# A minibinder at the surface of a sortase

The starting design was a 65-residue minibinder that rested two helices and their connecting loop against a sortase from Actinomycetota.

Target sequence: MRRVLALILLVSVTCTPQEVSAKPSAQQRKSIAIISIPRIKLISQVYVGVTNDIFDIGVGKWPGTPDPGEKGNLVLGGHRTSGSHPFKKINYLRSGDIVTLISQGKTHLYRVTGNQIVKPTALWITNPTLGATLTLFACHPLGQTTSRYVVRAVLTS

Starting binder: QIPNIKSEEERREYERLKRELQARQRELEEKLAENGGMYDLPPELLEEVKEFQIRKRAFVSKFFR

A model of the two together, with the target as the first chain:
């Protein structure tokens, strides 16, 4: 009886780690940048895509948005509570904080300009911009999926 | 954000494309609601949002300078 219960408990525990993603495709697993945010002590890899397997291992770039340093709206998503949870403390970011993206050996600095809480389906946050901007998004409030926390920033160098 | 429009024909094209993009955005937002938001998109929806992103950037490039 105890050995059967222990085996059942072990199987249940091992089934929990299966939430860890399936492998990304070779294209989706290529890191295109490193993101660093000193305010929240974040350093993470950035990958193209917004699938669970990407969000399990890092920050995801919304497809069709520009590369770091380019004009337009670069859009990055990340988990707050699941996987690597790179954006757990995204709500600590304030106007003036620096987000650094290192891509192809070049460093790009973005300065935070504001934040807002939006619906989970607010596709408009991906809308192109004329200048070089950055949008970060994550679930809100912490531990829930009922809203998204959005941070906006502009390229400074 | 003032569009750079030089003729009535160009204004009609701008307004038509703007309406088409707004309609497509509403359709995609409904699909995102069925998916539970902007995370973990299935392959078909991921391709749809990529294509929509390309269309939005082309529209901005054409009319806003």
């Amino acid at each position: 009886m105890r050995r059967v219960l222990a085996l059942i408990l072990l199987v249940s525990v091992t089934c929990t780690p299966q939430e860890v993603s399936a492998k990304p495709s070779a294209q989706q697993r290529k890191s295109i940048a490193i993101i660093s945010i000193p305010r929240i002590k974040l350093i993470s890899q950035v990958y193209v895509g917004v699938t669970n397997d990407i969000f399990d291992i890092g920050v995801g770039k919304w497809p069709g948005t520009p590369d770091p340093g380019e004009k337009g709206n670069l859009v990055l998503g990340g988990h707050r509570t699941s996987g690597s949870h790179p954006f757990k403390k995204i709500n600590y970011l304030r106007s003036g904080d620096i987000v650094t993206l290192i891509s192809q050996g070049k460093t790009h600095l973005y300065r935070v300009t504001g934040n807002q809480i939006v619906k989970p389906t607010a596709l408009w946050i991906t809308n192109p911009t004329l200048g070089a901007t950055l949008t970060l998004f994550a679930c809100h409030p912490l531990g829930q999926t009922t809203s998204r926390y959005v941070v906006r920033a502009v390229l400074t160098s | 954000q003032i569009p750079n429009i030089k003729s009535e024909e160009e204004r009609r094209e701008y307004e038509r494309l703007k309406r088409e993009l707004q309609a497509r955005q509403r359709e995609l937002e409904e699909k995102l609601a069925e998916n539970g938001g902007m995370y973990d998109l299935p392959p078909e929806l991921l391709e749809e949002v990529k294509e929509f992103q390309i269309r939005k950037r082309a529209f901005v490039s054409k009319f806003f300078r």

The first helix leaned on target Leu123, the loop reached toward target Phe55 and Cys139, and the second helix ran past target Trp62 and Pro128. All structures and shifts in binding were computed, not measured. Each trial altered the template, meaning the best design so far.

## The connecting loop and second helix

Trial 1 changed loop residues Asp40 to Gly and Leu41 to Met. Asp40 had hydrogen-bonded to target Val50 and Asn52, while Leu41 lay against target Val50 and Trp62. The variant's predicted grip loosened sharply. Gly40 only grazed the target, and Met41 kept just Trp62. Glycine may have made the loop too flexible, though neither change was tested alone.

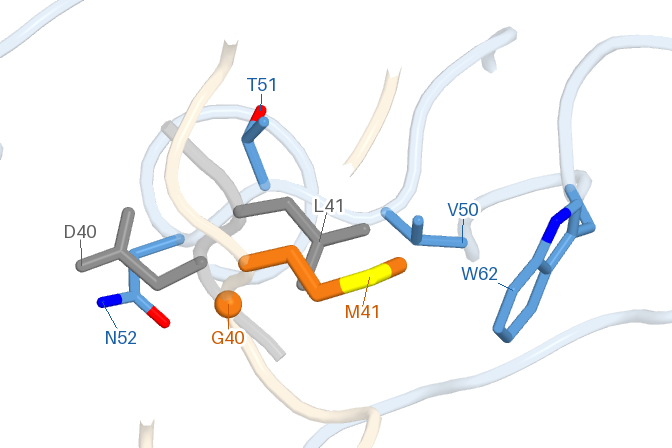
Asp40 to Gly and Leu41 to Met near target Val50, Asn52 and Trp62, with old side chains gray, new ones orange and target residues blue. In every panel, a dashed line is a polar contact in that particular model; the text counts only contacts that most of the models share.

Trial 2 changed Lys56 to Arg in the second helix, where lysine had hydrogen-bonded to target Thr126 and Asn127 and touched Pro128. In predicted binding, the variant was superior to the template and replaced it. Arginine kept the same partners. Its broad guanidinium group may have suited them, but the contacts do not clearly explain the gain.

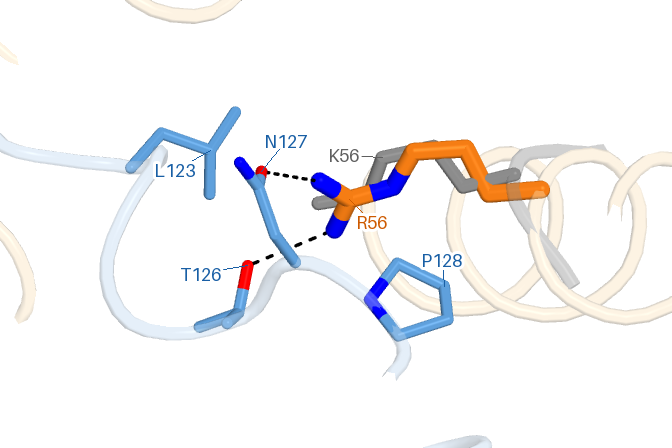
Lys56 to Arg beside target Thr126, Asn127 and Pro128.

Trial 3 changed loop residue Met38 to Lys. Methionine had nestled among target Trp62, Leu123 and Ile125, its backbone bonded to Pro120. Introducing lysine greatly decreased predicted affinity, and no reliable bound arrangement emerged. Burying a charge among these hydrophobic side chains was probably costly.

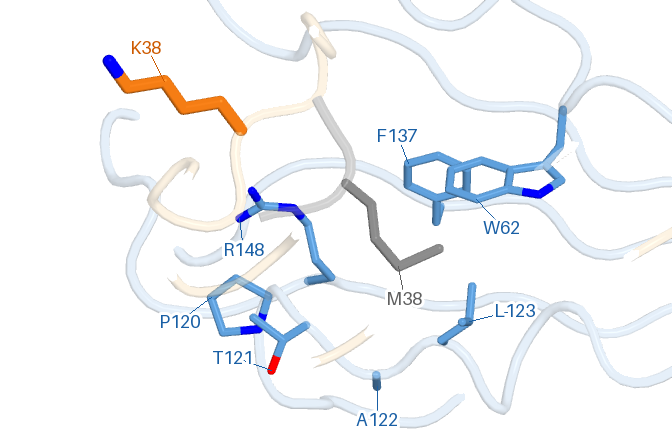
Met38 to Lys, overlaid on the earlier pose, near target Trp62, Pro120 and Leu123.

Trial 4 changed Gly37 to Leu, at a loop position that had skimmed target Pro120, Thr121 and Arg148. As a result, much predicted affinity was lost, and the binder could not be placed with confidence. The loop may have depended on glycine's small size or unusual backbone freedom.

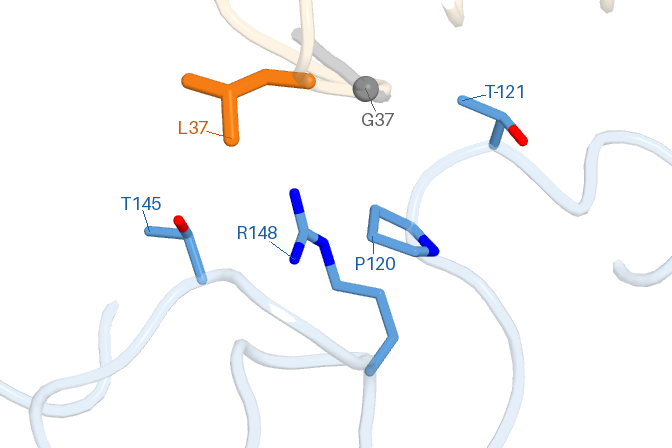
Gly37 to Leu near target Pro120, Thr121 and Arg148.

Trial 5 changed Tyr39 to Met and Asp40 to Ser. The tyrosine had occupied a site lined by target Phe55, Gly78, His79, Phe137, Cys139 and Arg148, while the aspartate bonded to Val50 and Asn52. The modelled grip tightened, and both changes were carried forward. Met39 gave up tyrosine's hydrogen bonds but still touched both phenylalanines, Ser40 kept bonds to both of aspartate's partners, and binder Gly36 gained a backbone bond to target Arg148. A flexible hydrophobic side chain beside a small polar one perhaps let the loop settle better.

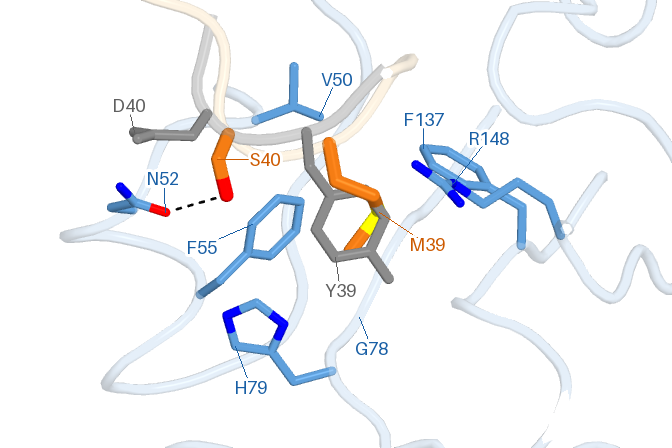
Tyr39 to Met and Asp40 to Ser among target Val50, Asn52, Phe55 and Phe137.

Trial 6 changed Lys50 to Val in the second helix, where lysine had rested on target Pro63. In predicted binding, the variant was far inferior to the template, with no dependable pose. Valine is short, branched near the backbone and a poor helix former, so lost reach or a weakened helix could have been responsible.

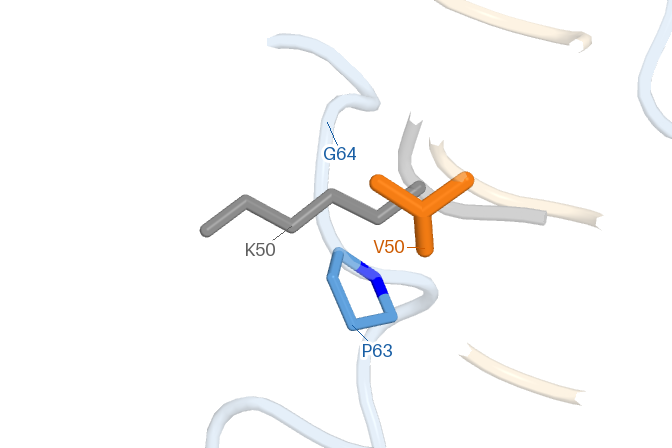
Lys50 to Val beside target Pro63 and Gly64.

Trial 7 changed Gln53 to Val and Arg57 to Met, farther along that helix. Gln53 had bonded to the backbone of target Thr126, and Arg57 to that of target Gly64 while touching Pro66 and Pro128. Introducing the pair greatly decreased expected affinity. Val53 met target Trp62 and Gly64, and Met57 retained only Pro128. Neither new side chain could donate a hydrogen bond, which may have left target backbone groups unsatisfied.

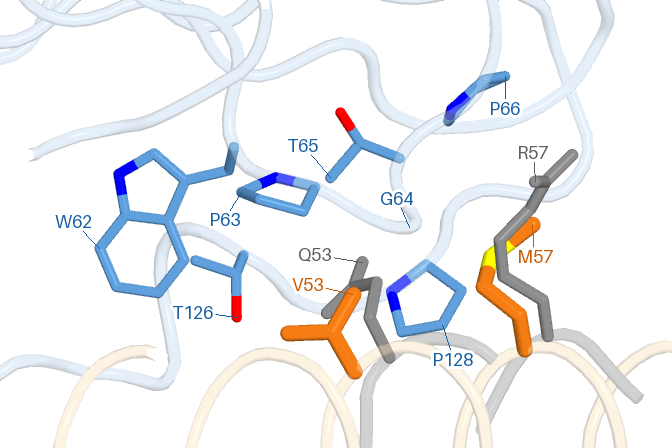
Gln53 to Val and Arg57 to Met near target Trp62, Gly64, Thr126 and Pro128.

## The amino terminus, first helix and loop

Trial 8 changed Gln1 to Met at the binder's tip, which had no lasting target contact. Predicted affinity was neither gained nor lost, and the template stayed. Met1 reached target Leu130 while binder Phe64 left it, so one hydrophobic contact may simply have replaced another.

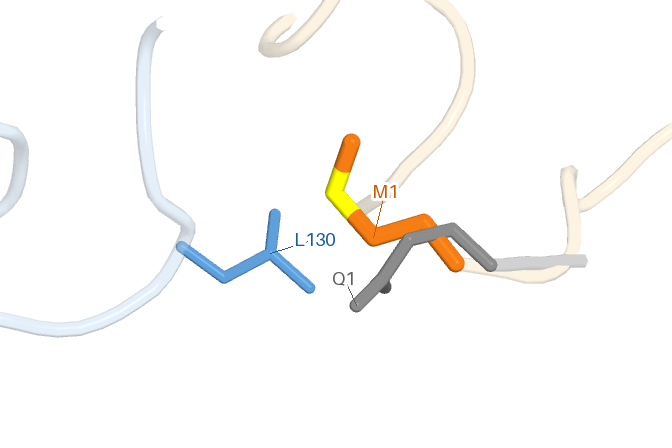
Gln1 to Met beside target Leu130.

Trial 9 combined Ala33 to Val, in the first helix, with Gly37 to Leu. Both old residues had brushed target Thr121. The variant's computed grip loosened. Val33 pressed against Thr121, but the backbone bonds from Gly36 to target Arg148 and from Ser40 to target Val50 disappeared. Given trial 4, distortion of the loop by leucine was the likelier cause.

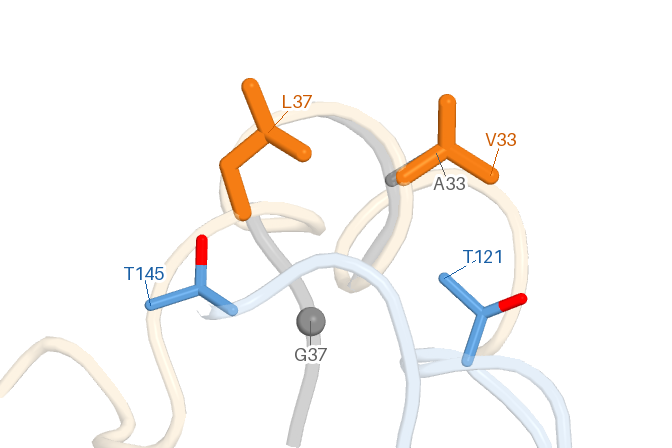
Ala33 to Val and Gly37 to Leu near target Thr121 and Thr145, with the old binder overlaid on the new pose.

Trial 10 changed Met39 to His and Phe59 to Tyr. Met39 had touched target Phe55, Gly78, Phe137 and Arg148, whereas Phe59, in the second helix, had no consistent target partner. In modelled binding, the variant fell far below the template and found no convincing placement. A rigid, polar imidazole may have fitted the site poorly, although an effect of Tyr59 could not be excluded.

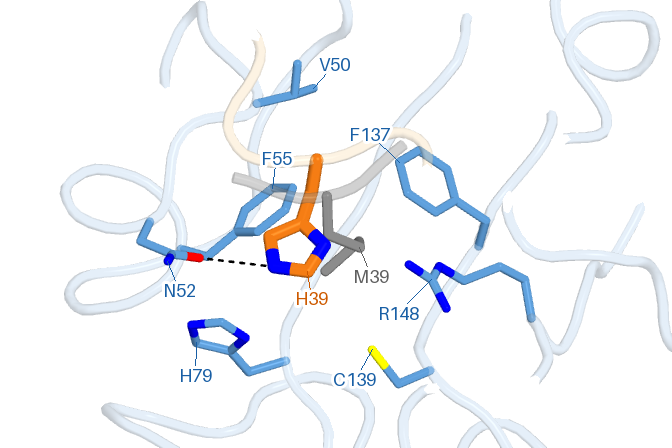
Met39 to His among target Phe55, His79 and Phe137.

Trial 11 changed the same Met39 to Gln, together with Val49 to Ala in the second helix, where valine had touched target Trp62 and Pro63. Introducing them left predicted affinity essentially unchanged, and neither was kept. Gln39 reached both target phenylalanines and bonded to the Gly78 backbone, while Ala49 still met Trp62. Glutamine's methionine-like length and flexibility probably mattered more than its polarity.

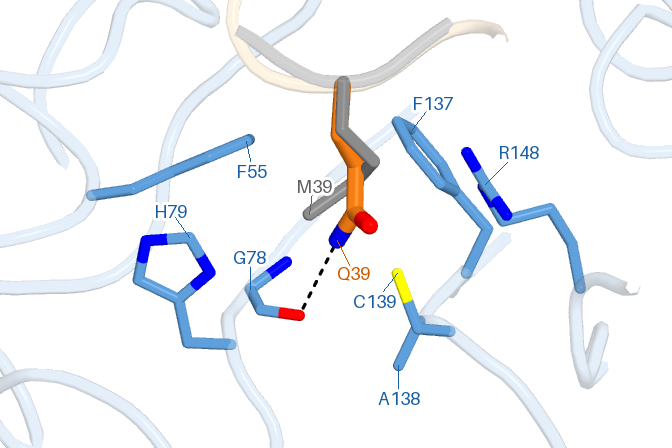
Met39 to Gln among target Phe55, Gly78 and Phe137.

Trial 12 changed the unengaged Gln1 to Arg and the first helix's Leu32 to Met. The leucine had lain against target Thr121 and Leu123. As a result of the pair, a large loss of affinity was predicted. Met32 kept those partners and Arg1 reached target Leu130, but Ser40 lost its bonds to target Val50 and Asn52, and Met38 slipped off target Leu123. The loop may have shifted, though the contacts do not fully explain so large a loss.

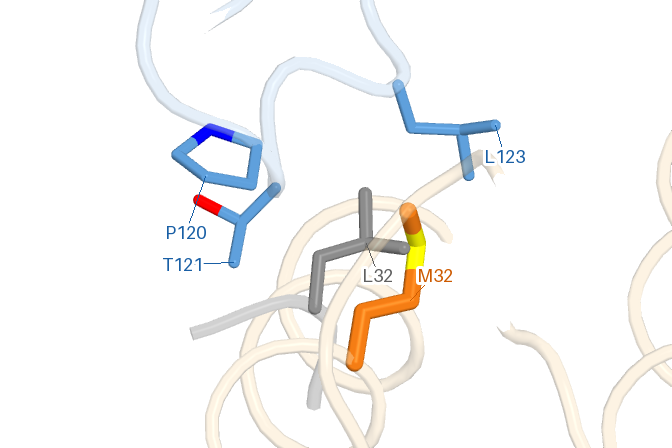
Leu32 to Met near target Pro120, Thr121 and Leu123.

Trial 13 changed Ser40 to Ile and, in the second helix, Val60 to Ile. Serine had bonded to target Val50 and Asn52, and valine had touched Pro128. The predicted grip neither tightened nor loosened, so the template stood. Ile60 stayed on Pro128, while Ile40 traded hydrogen bonds for contact with target Thr51, Asn52 and Phe55. That packing, which glycine could not have supplied, may have compensated.

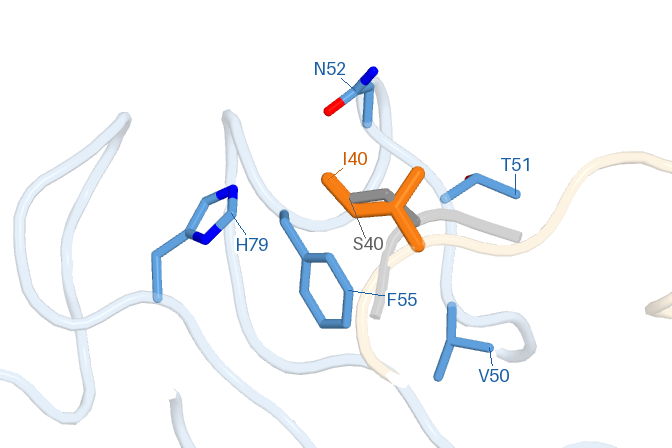
Ser40 to Ile beside target Thr51, Asn52 and Phe55.

## The target-facing sides of the helices

Trial 14 changed Leu46 to Gln and Gln53 to Thr in the second helix. Leu46 had touched target Pro63, and Gln53 had lain along target Gly64 and Thr65 while bonding to Thr126. In predicted binding, the variant surpassed the template and took its place. Gln46 kept Pro63 and added bonds to the backbone of target Val50 and Thr51. Thr53 packed against target Trp62 and hydrogen-bonded to it, a bond the similarly shaped valine had lacked. Either new polar anchor, or both, could have helped.

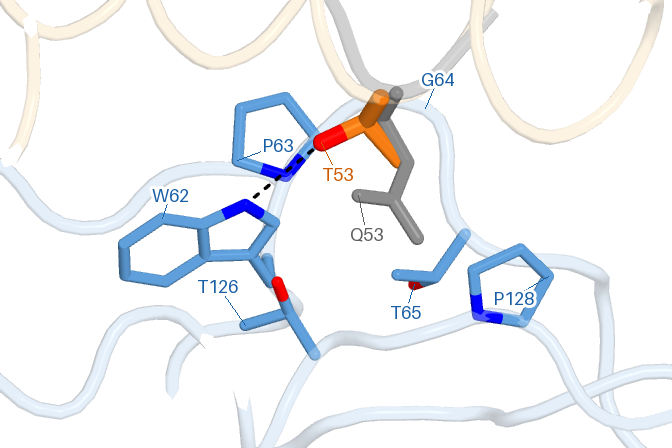
Gln53 to Thr near target Trp62, Gly64 and Thr65.

Trial 15 changed Gln25 to Thr in the first helix, where glutamine had grazed target Leu123, Trp124 and Asn127. Introducing threonine left computed affinity about the same, and it was not adopted. It merely brushed Leu123, suggesting that this peripheral position contributed little.

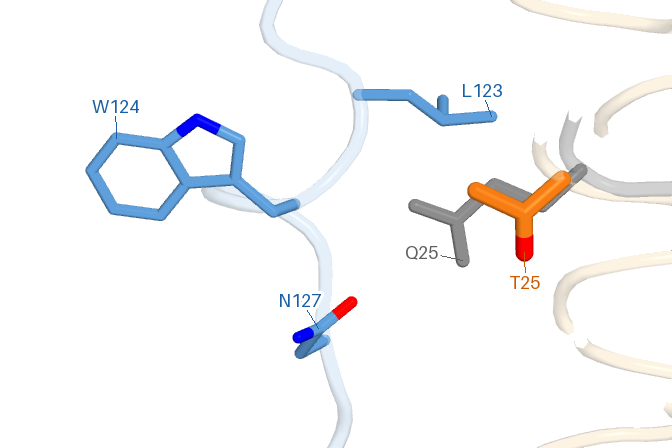
Gln25 to Thr near target Leu123, Trp124 and Asn127.

Trial 16 changed Glu29 to Asp and Arg56 to His. Glu29, in the first helix, had skimmed target Thr121 and Leu123, while Arg56 bonded to target Thr126 and Asn127. No clear gain or loss of affinity was predicted, and the template remained. Asp29 stayed peripheral, and His56 lay against target Asn127 and Pro128 without hydrogen bonds. Packing by its ring may have stood in for them.

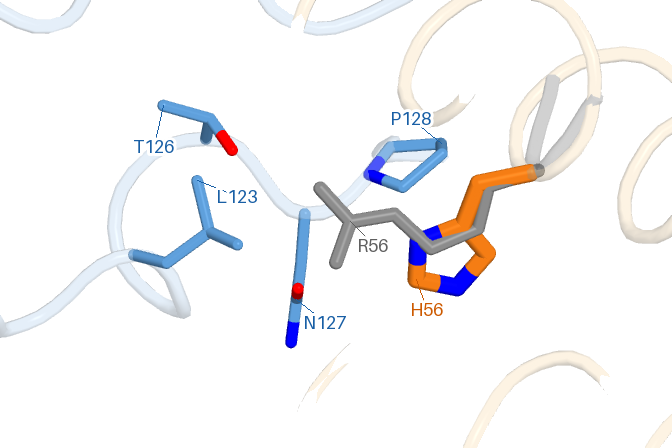
Arg56 to His beside target Thr126, Asn127 and Pro128.

Trial 17 changed Gln46 to Glu and Arg56 to Lys. The glutamine had bonded to target Val50 and Thr51, and the arginine to Thr126 and Asn127. The modelled grip held steady, and neither change was retained. Glu46 kept the backbone bonds, while Lys56 still bonded to Asn127. Arginine's earlier advantage may have depended on its surroundings or been offset by Glu46.

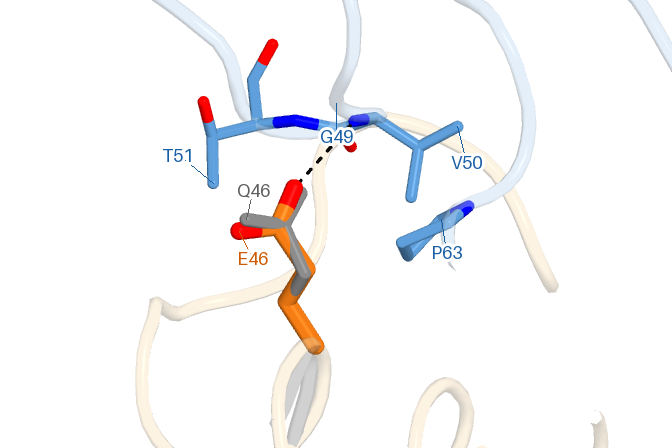
Gln46 to Glu near target Val50, Thr51 and Pro63.

Trial 18 changed Val49 to Leu and Val60 to Ala, where the valines had touched target Trp62 and Pro128 respectively. In predicted binding, the variant was on par with the template, which stayed. Both contacts survived, and Leu49 reached target Leu123 as binder Leu28 lost it. These positions seemed to tolerate nonpolar side chains of several sizes.

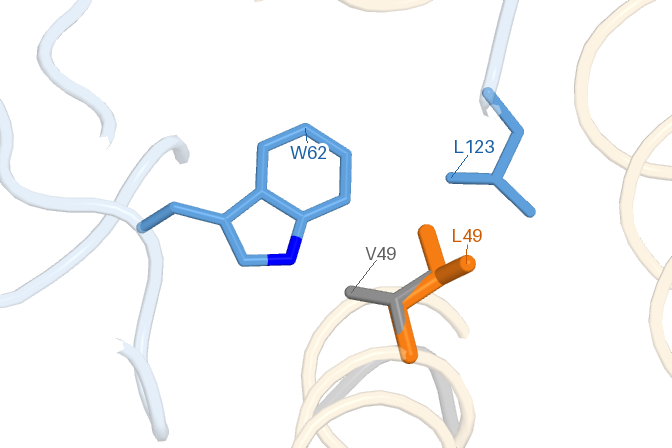
Val49 to Leu beside target Trp62 and Leu123.

## The whole interface

The best design came from trial 14 and was predicted to bind far better than the start. It carried Tyr39 to Met, Asp40 to Ser, Leu46 to Gln, Gln53 to Thr and Lys56 to Arg.

Final binder: QIPNIKSEEERREYERLKRELQARQRELEEKLAENGGMMSLPPELQEEVKEFTIRRRAFVSKFFR

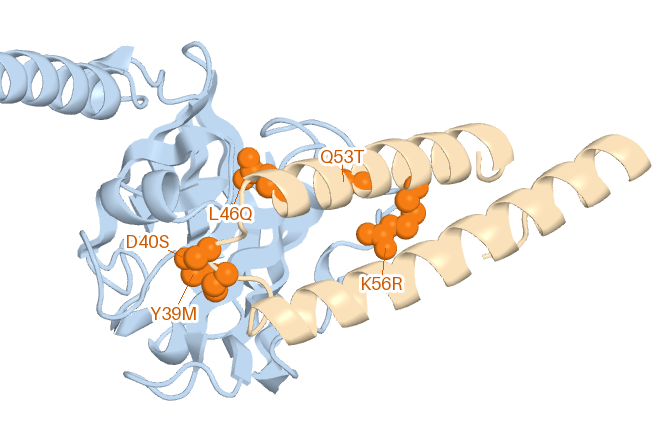
The final complex, with the target pale blue, the binder pale orange and side chains that differ from the start as orange spheres.

In the binder's loop, the predictions favored glycine at 37, hydrophobic methionine at 38 against target Trp62 and Leu123, and flexible methionine or glutamine at 39 against target Phe55 and Phe137. Position 40 could either hydrogen-bond or pack near target Asn52.

On the helices, they favored keeping Leu32 against target Leu123 and Lys50 against target Pro63. They also favored polar side chains at 46, 53 and 57 to bond with target Val50 and Thr51, Trp62, and Gly64 respectively. Arginine suited position 56, although histidine and lysine matched it in paired changes.

The clearest things to avoid were leucine at 37, lysine's charge at 38 and valine at 50. On the less certain evidence of paired changes, the predictions also disfavored methionine at 32, histidine at 39, glycine at 40, and nonpolar side chains at both 53 and 57.